A binder for this NYN domain-containing protein has to solve a mixed chemical problem. The site is mostly helical, and its valines, alanines, leucine and tryptophan lie among acidic and basic side chains. Covering the nonpolar surface can favor binding, but any charge covered along with it loses contact with water and needs compensation. The structures and binding effects described here all come from computation, and none has been measured.

Target sequence: MERVCIFVDGSNLYHGAKALLPDGRIDIQKLITWLCGERQLLRAYYYNVPMPPTPDPTASKAQQRFFDALAHIDYLEVRLGRLEPRGETLVEKGVDVQIAVDMLEMAVRNVYDTAILVSSDGDFAKAIEAVKGWGKHVEVAHFERAYRVKQAADKTIELNEETLKPLLR

Starting binder sequence: SAAARRLSLEGIAFMRRLMEDVAADPGTKPYSKRERRKFKKRAKKLGRPAEQVIDVFLDGIDKL

The predicted pose of the binder on its target:
Amino acid sequence: MERVCIFVDGSNLYHGAKALLPDGRIDIQKLITWLCGERQLLRAYYYNVPMPPTPDPTASKAQQRFFDALAHIDYLEVRLGRLEPRGETLVEKGVDVQIAVDMLEMAVRNVYDTAILVSSDGDFAKAIEAVKGWGKHVEVAHFERAYRVKQAADKTIELNEETLKPLLR
Amino acid sequence: SAAARRLSLEGIAFMRRLMEDVAADPGTKPYSKRERRKFKKRAKKLGRPAEQVIDVFLDGIDKL
């Protein structure tokens, strides 16, 4: 049976869904089930960065409750990065690197047959090509303007208003 | 090949160690010029699958 790992770029998914739907809160379990289909899900990985409690402690607590709820989803692992100062702002650091390293390590170790990446970020194109170079099938679930990842992947899955509506919380 | 797999896993371990070092001390220099050249040289001998993995790691170092 085809063994599948799913890698979810949580920030990219959040912003993409919010741009398309006013209440773009995606049910991660429904997303994983839909992407995997009848194949064997080995594990899904959800990557994000914790929101600092300042200046919005209510939003930070809501996000933390969301992350805690994800821990109850079978075969899902949450992996969090960090925010770092850049001048007067905070920027996420290391999350995209963590995703790429995880995808590549598991490919080299022959953990999965198919990787499904949920992200539109073109910076993943090289990682996708490297995973394919190790004999893996790579699918990408993406929003609009994802030319580089679409060109790299073996199969693409469009995330749009129609496909997302059944996946809302 | 076995040699390409071993080099790729070595690069992965190096990258994970560097990520841990930077997390513990954000002022940590993210790469060694000698180690970068060493990985590139070894990967070139082993072919494209190893080169692609090492290229992803070296690009990732610049983002740390």

The starting design is a 64-residue minibinder that faces the target with its first and third helices. Positions up to 64 in this text belong to the binder, and all higher numbers belong to the target. Each trial mutates the working design, meaning the best one so far, and is compared with it.

## Trial 1: Gly60Lys

Gly60, in the binder's third helix, only grazes target Val97. After Gly60Lys, the binder is predicted to hold the target about as tightly as the working design does, and the mutation is not kept.

The lysine forms a salt bridge with Asp96, lies against Val97 and hydrogen-bonds to the backbone of Asp123. Meanwhile binder Lys63, which already pairs with Asp96, loses its Val97 contact. The two lysines may be sharing the same partners, leaving little net gain.

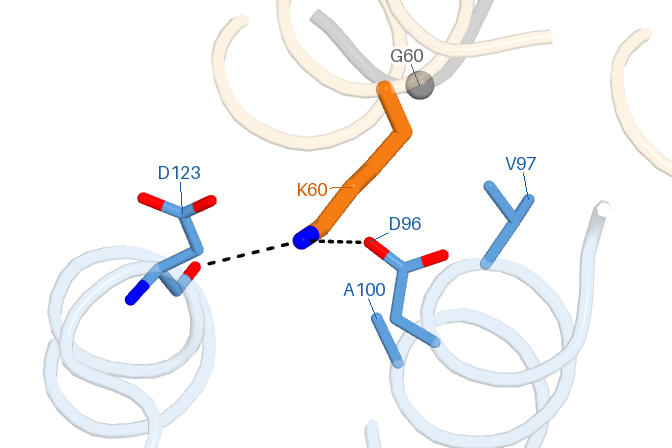
Gly60Lys beside target Asp96, Val97, Ala100 and Asp123, with the old side chain in gray, the new one in orange and target residues in blue. Each close-up shows one of several predicted models, with close polar atoms joined by dashes; the discussion ignores those that don't recur across predictions.

## Trial 2: Tyr31Trp

Tyr31 sits in the second helix and has no lasting contact with the target. Tyr31Trp is predicted to benefit binding, and the variant becomes the working design.

The tryptophan does not engage the target either. Elsewhere, binder Met19 gains contact with Val101, and Lys63 loses a backbone hydrogen bond to Lys93. These shifts offer no clear explanation, though the larger ring might change how the binder's own helices settle together.

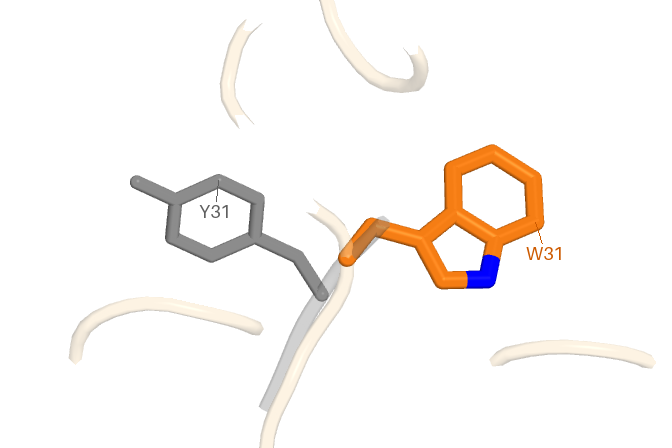
Tyr31Trp, with no target residue near enough to be drawn.

## Trial 3: Met19Tyr

Met19, in the first helix, now rests against target Val101. For the Met19Tyr variant, predicted affinity falls relative to the working design, so methionine stays.

The tyrosine contacts Gly94 in place of Val101, and binder Leu64 loses its contact with Val97. A flexible methionine can probably follow this nonpolar surface more closely than a rigid ring can.

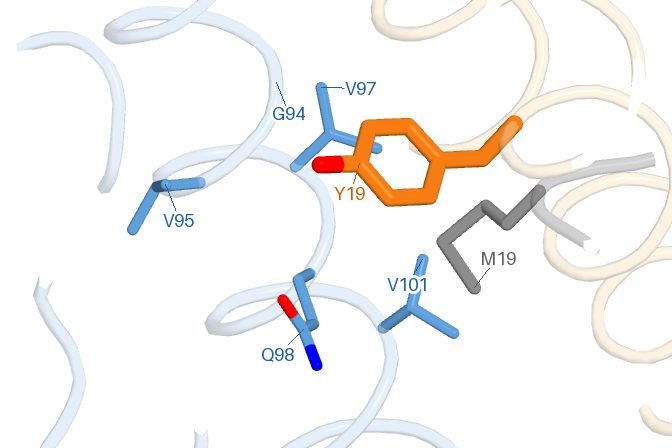
Met19Tyr near target Gly94, Val97, Gln98 and Val101.

## Trial 4: Ala4Leu

Ala4, near the start of the first helix, just brushes target Trp134. With Ala4Leu, the interaction is expected to be essentially unaffected, and the mutation is set aside.

Leucine makes fuller contact with Trp134, but binder Pro49 loses both its packing and its hydrogen bond to that residue. Along with smaller shifts elsewhere, this looks like an exchange of one contact for another.

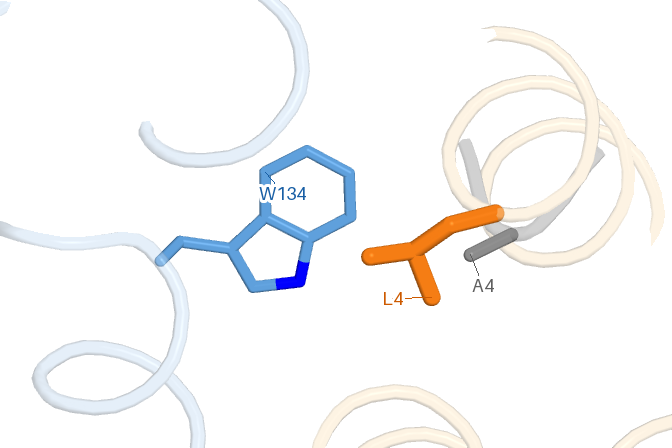
Ala4Leu next to target Trp134.

## Trial 5: Pro49Trp

Pro49, early in the third helix, lies against target Trp134 and makes a backbone hydrogen bond with it. After Pro49Trp, the modelled binder holds the target far more loosely than the working design, which keeps its proline.

The new ring touches Gly133 and Trp134, but the hydrogen bond is gone. That bond also disappears with Ala4Leu at no net cost, so its loss is probably only part of the story. Proline's compact shape and constrained backbone may help seat this end of the helix.

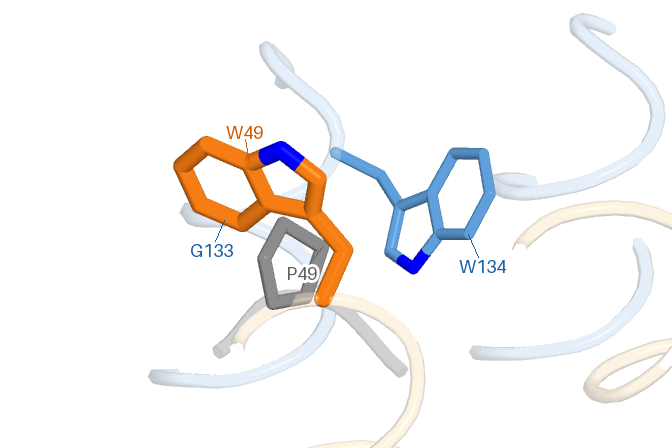
Pro49Trp beside target Gly133 and Trp134.

## Trial 6: Val22Glu

Val22, late in the first helix, makes only glancing contact with target Arg82. Val22Glu is predicted to be strongly detrimental to binding and is discarded.

The glutamate gains a salt bridge and packing with Lys93, plus a backbone hydrogen bond with Arg82, while binder Leu64 lets go of Val97. The attractive new contacts do not account for the result. Valine may serve the binder's own packing, or suit a space that a longer side chain cannot fit without disturbance.

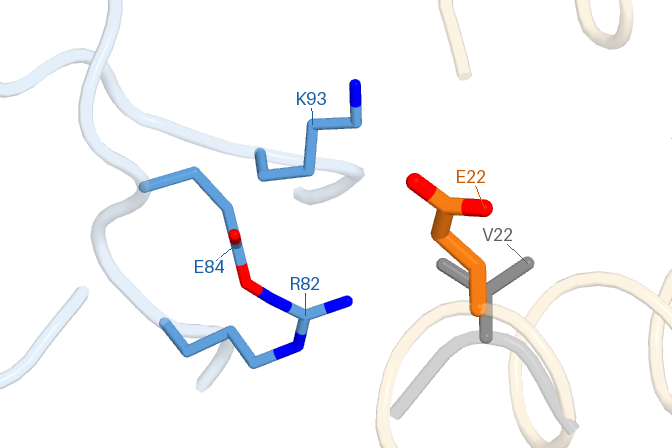
Val22Glu near target Arg82, Glu84 and Lys93.

## Trial 7: Arg16Trp

Arg16, midway along the first helix, lies across target Val101 and forms salt bridges with Asp102 and Glu105. For the Arg16Trp variant, computed affinity falls sharply, and arginine is retained.

No reliable binding arrangement emerges, so new contacts cannot be assigned. Arginine offers a hydrocarbon stem for the valine and a positive tip for the carboxylates. Tryptophan can supply nonpolar surface, but probably leaves the acids without a suitable partner.

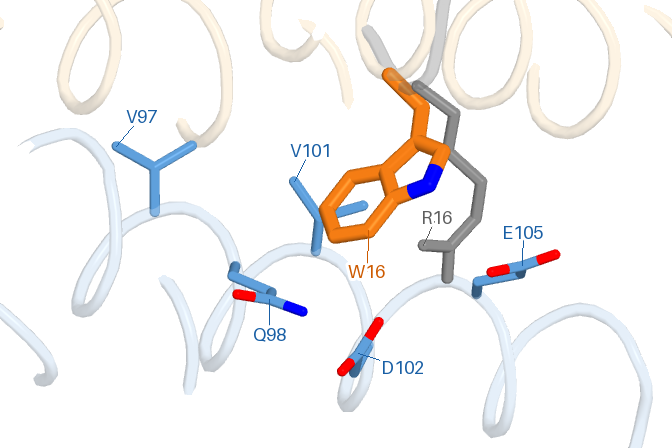
Arg16Trp with target Val101, Asp102 and Glu105.

## Trial 8: Asp59Phe

Asp59, in the third helix, forms a salt bridge with target Lys126. Under Asp59Phe, the interaction is predicted to be disfavored, and the working design is unchanged.

Phenylalanine lies against Asp123 and Lys126, and new backbone hydrogen bonds appear elsewhere. The likely cost is that a charge pair has been traded for a nonpolar ring beside charged groups it cannot satisfy.

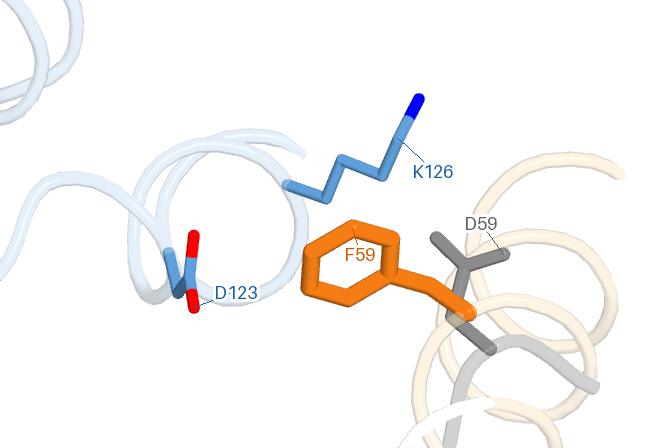
Asp59Phe beside target Asp123 and Lys126.

## Trial 9: Arg16Val and Val22Met

Both mutations lie in the first helix, where Arg16 engages target Val101, Asp102 and Glu105, and Val22 grazes Arg82. After Arg16Val and Val22Met, the binder is expected to hold the target much more loosely, and neither is kept.

The binder's placement on the target becomes uncertain. Losing the arginine's salt bridges is a plausible cause, but both positions have proved sensitive alone, so the blame cannot be divided.

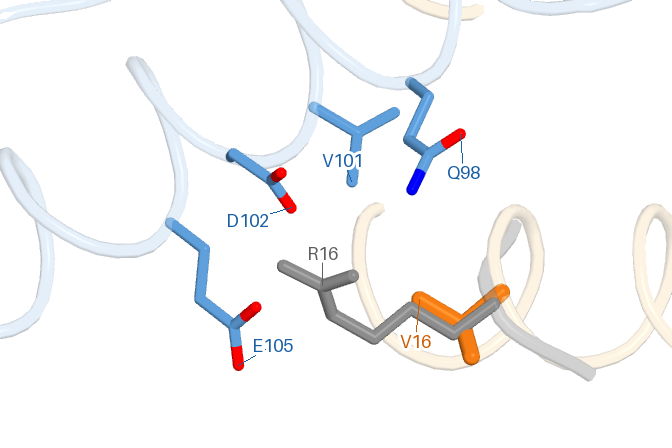
Arg16Val near target Val101, Asp102 and Glu105.

## Trial 10: Met19Thr

This mutation shortens the side chain at position 19, where methionine meets target Val101. Met19Thr is predicted to be detrimental to binding and is dropped.

Threonine makes no persistent target contact. Taken with the tyrosine result, this suggests that the position needs both reach and flexibility: the short polar residue falls short, and the ring settles elsewhere.

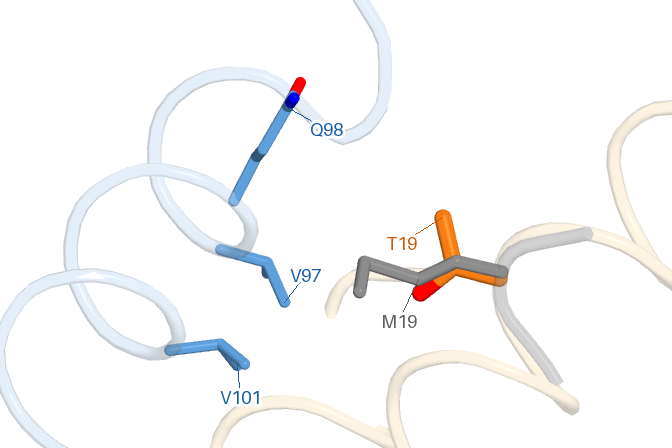
Met19Thr near target Val97, Gln98 and Val101.

## Trial 11: Arg48Asn and Val53Trp

In the third helix, Arg48 has no regular target partner, while Val53 sits against target Trp134. For the variant with Arg48Asn and Val53Trp, predicted affinity falls steeply, and both are rejected.

Asn48 also stays clear of the target. Trp53 contacts Leu104 in place of Trp134, and Pro49 loses its hydrogen bond while gaining contact with Gly133. Crowding by the large ring could explain this rearrangement, although an effect of Arg48Asn cannot be excluded.

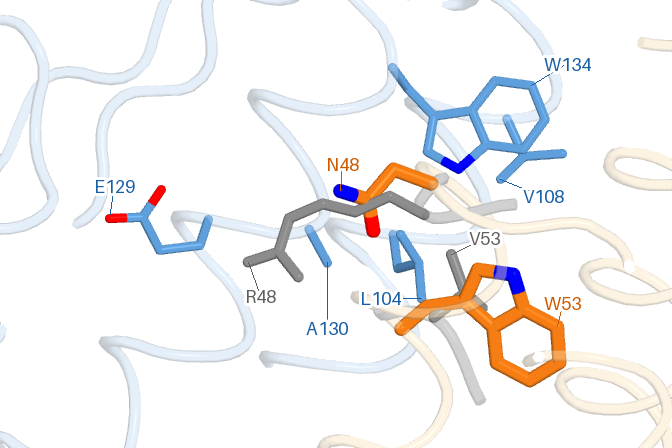
Val53Trp and Arg48Asn, with target Leu104, Val108, Ala130 and Trp134.

## Trial 12: Arg36Met

Arg36 belongs to the second helix and does not steadily touch the target. With Arg36Met, the interaction is predicted to be favored, and the mutation joins Tyr31Trp in the working design.

Met36 has no target partner either. Binder Asp59 adds packing against Lys126, and Lys63 recovers its backbone hydrogen bond to Lys93. Met19 leaves Val101 and now rests on Val97 and Gln98. The effect appears indirect: removing a charge from this very basic helix may ease repulsion within the binder, but the contacts do not establish that.

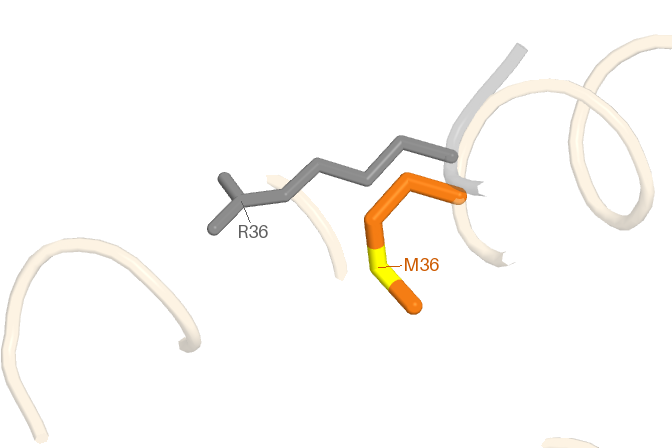
Arg36Met, which has no target residue close enough to show.

## Trial 13: Met19Tyr with Met36 present

Met19Tyr is tried again, now that the methionine lies against target Val97 and Gln98. After the mutation, the binder is predicted to hold the target more loosely than the working design does, so Met19 remains.

Tyrosine again goes to Gly94, and Lys63 loses its hydrogen bond to Lys93. The same result in two backgrounds strengthens the inference that the ring is a poorer fit here.

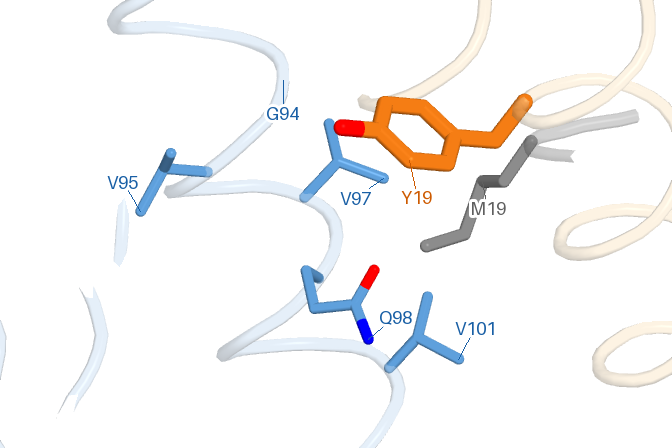
Met19Tyr with target Gly94, Val97, Gln98 and Val101.

## Trial 14: Met19Phe and Val56Pro

Met19 contacts target Val97 and Gln98, while Val56, in the middle of the third helix, nestles among Leu104, Lys126 and Ala127. Together, Met19Phe and Val56Pro are predicted to be highly detrimental to binding, and neither is carried forward.

The model gives no dependable arrangement for the complex. Proline lacks the backbone hydrogen donor needed within a helix and may distort it, while phenylalanine may share tyrosine's poor fit. Either or both could be responsible.

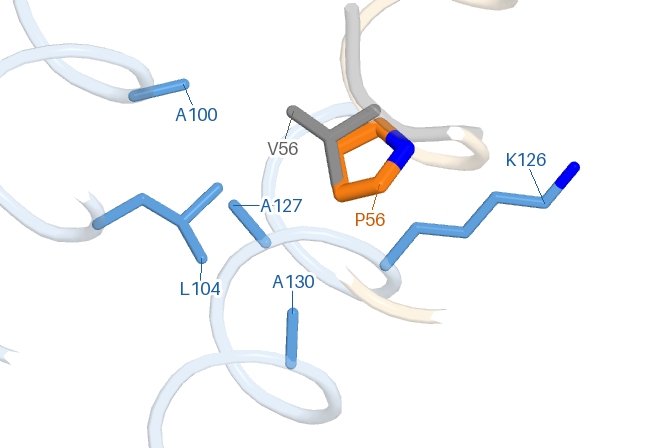
Val56Pro near target Leu104, Lys126 and Ala127.

## Trial 15: Val56Met

Here Val56 is changed alone, from the same seat against target Leu104, Lys126 and Ala127. For the Val56Met variant, expected affinity falls, and valine stays.

Methionine keeps these contacts and reaches Ala100 too, but Pro49 loses its hydrogen bond to Trp134. Valine may already match the available space, so that extra length nudges the helix out of position.

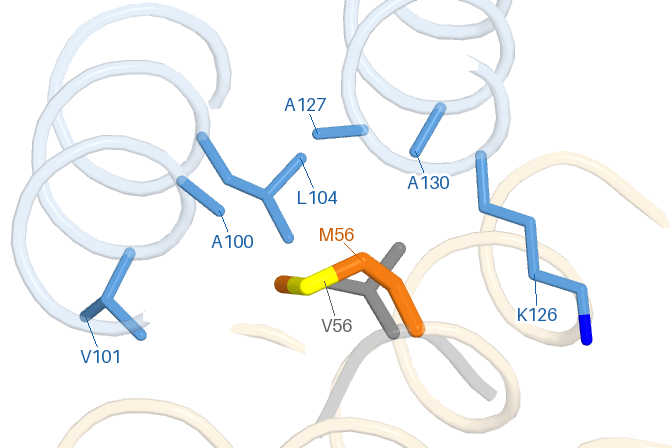
Val56Met among target Ala100, Leu104, Lys126 and Ala127.

## Trial 16: Arg16Glu and Pro49Glu

Arg16 covers target Val101 and pairs with Asp102 and Glu105, while Pro49 sits against Trp134 and hydrogen-bonds to it. Under Arg16Glu and Pro49Glu, the modelled interaction is heavily disfavored, and both are discarded.

No trustworthy binding geometry is found. Glu16 would face acids with a like charge, and Glu49 would put a charge where proline meets an aromatic ring. Both are plausible liabilities, but this trial cannot separate them.

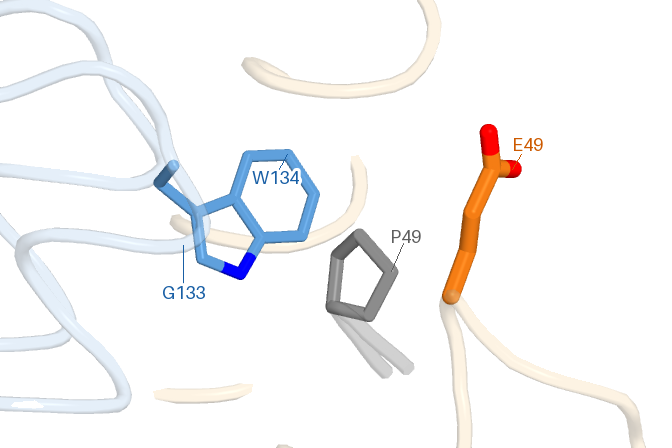
Pro49Glu near target Gly133 and Trp134, with the variant laid onto the earlier design's pose.

## Trial 17: Val22His

In the current working design, Val22 lightly touches target Arg82 and Glu84. After Val22His, the binder is predicted to hold the target far more loosely, and the mutation is not adopted.

Histidine only skims Glu84. Binder Phe57 loses contact with Val101, though Ser8 and Lys63 gain contacts elsewhere. The local contacts explain little, but since glutamate also fares badly here, valine's small nonpolar shape probably matters more than its faint target contacts suggest.

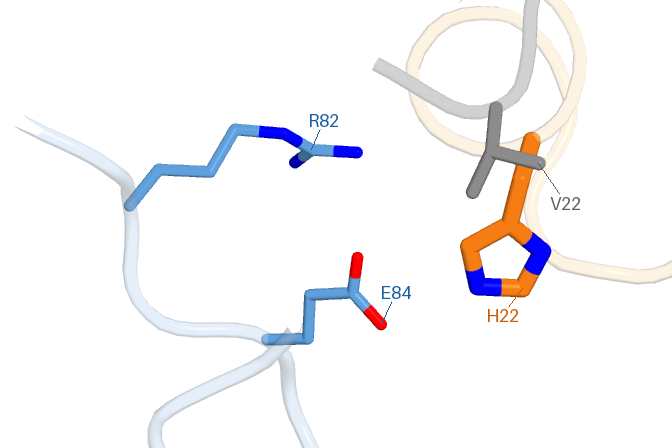
Val22His beside target Arg82 and Glu84.

## Trial 18: Arg17Gln and Gln52Met

Arg17, in the first helix, has no lasting target contact, and Gln52, in the third, lies against target Ala130. Arg17Gln and Gln52Met together are predicted to benefit binding, and both enter the working design.

Gln17 remains out of contact, while Met52 spans Glu129 and Ala130. Binder Val53 and Phe57 both gain contact with Leu104, and Lys63 adds packing against Asp123. A nonpolar methionine may suit the alanine and the glutamate's hydrocarbon stem, letting the helix sit closer. Neither mutation is tested alone, however, so the credit belongs to the pair.

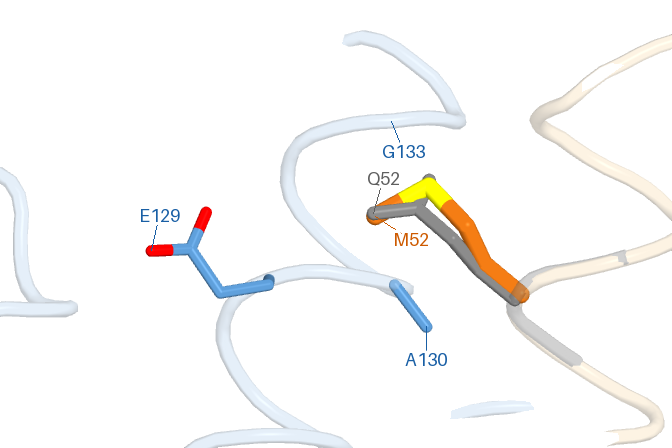
Gln52Met with target Glu129, Ala130 and Gly133.

## The final design

The best design overall carries Arg17Gln, Tyr31Trp, Arg36Met and Gln52Met. It is predicted to bind far better than the starting design, and its interface is modelled with confidence.

Final binder sequence: SAAARRLSLEGIAFMRQLMEDVAADPGTKPWSKREMRKFKKRAKKLGRPAEMVIDVFLDGIDKL

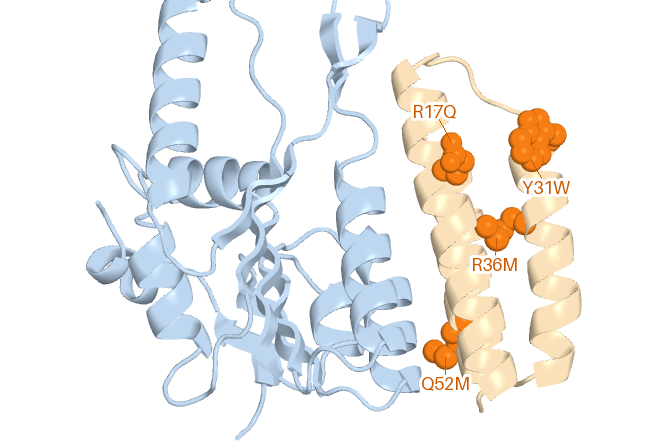
The whole final complex, with the target in pale blue, the binder in pale orange and side chains that differ from the start as orange spheres.

## What this target wants from a binder

On the first helix, the predictions favor arginine at binder position 16, covering target Val101 and pairing with Asp102 and Glu105. They favor flexible methionine at 19, against Val97, Gln98 and Val101, and small nonpolar valine at 22. Binder Arg5, Ser8, Leu9 and Ile12 extend the interface over target Glu105, Val108, Arg109 and Trp134, though their alternatives are untested.

On the third helix, the predictions favor proline at 49 against target Trp134, and compact valine at 56 and probably 53, beside Leu104. Methionine at 52 is favored as part of a pair with Gln17. Aspartate at 59 complements Lys126, while the unmutated Phe57 covers Val101 and Leu104, and Lys63 pairs with Asp96 and Asp123.

The predictions argue against giving up the salt bridges at 16 or 59, putting bulkier residues at the snug positions, shortening Met19, or placing proline within a contact helix. Added contacts alone are a poor guide, and positions away from the interface deserve attention: Trp31 and Met36 each improve predicted binding without any steady contact with the target.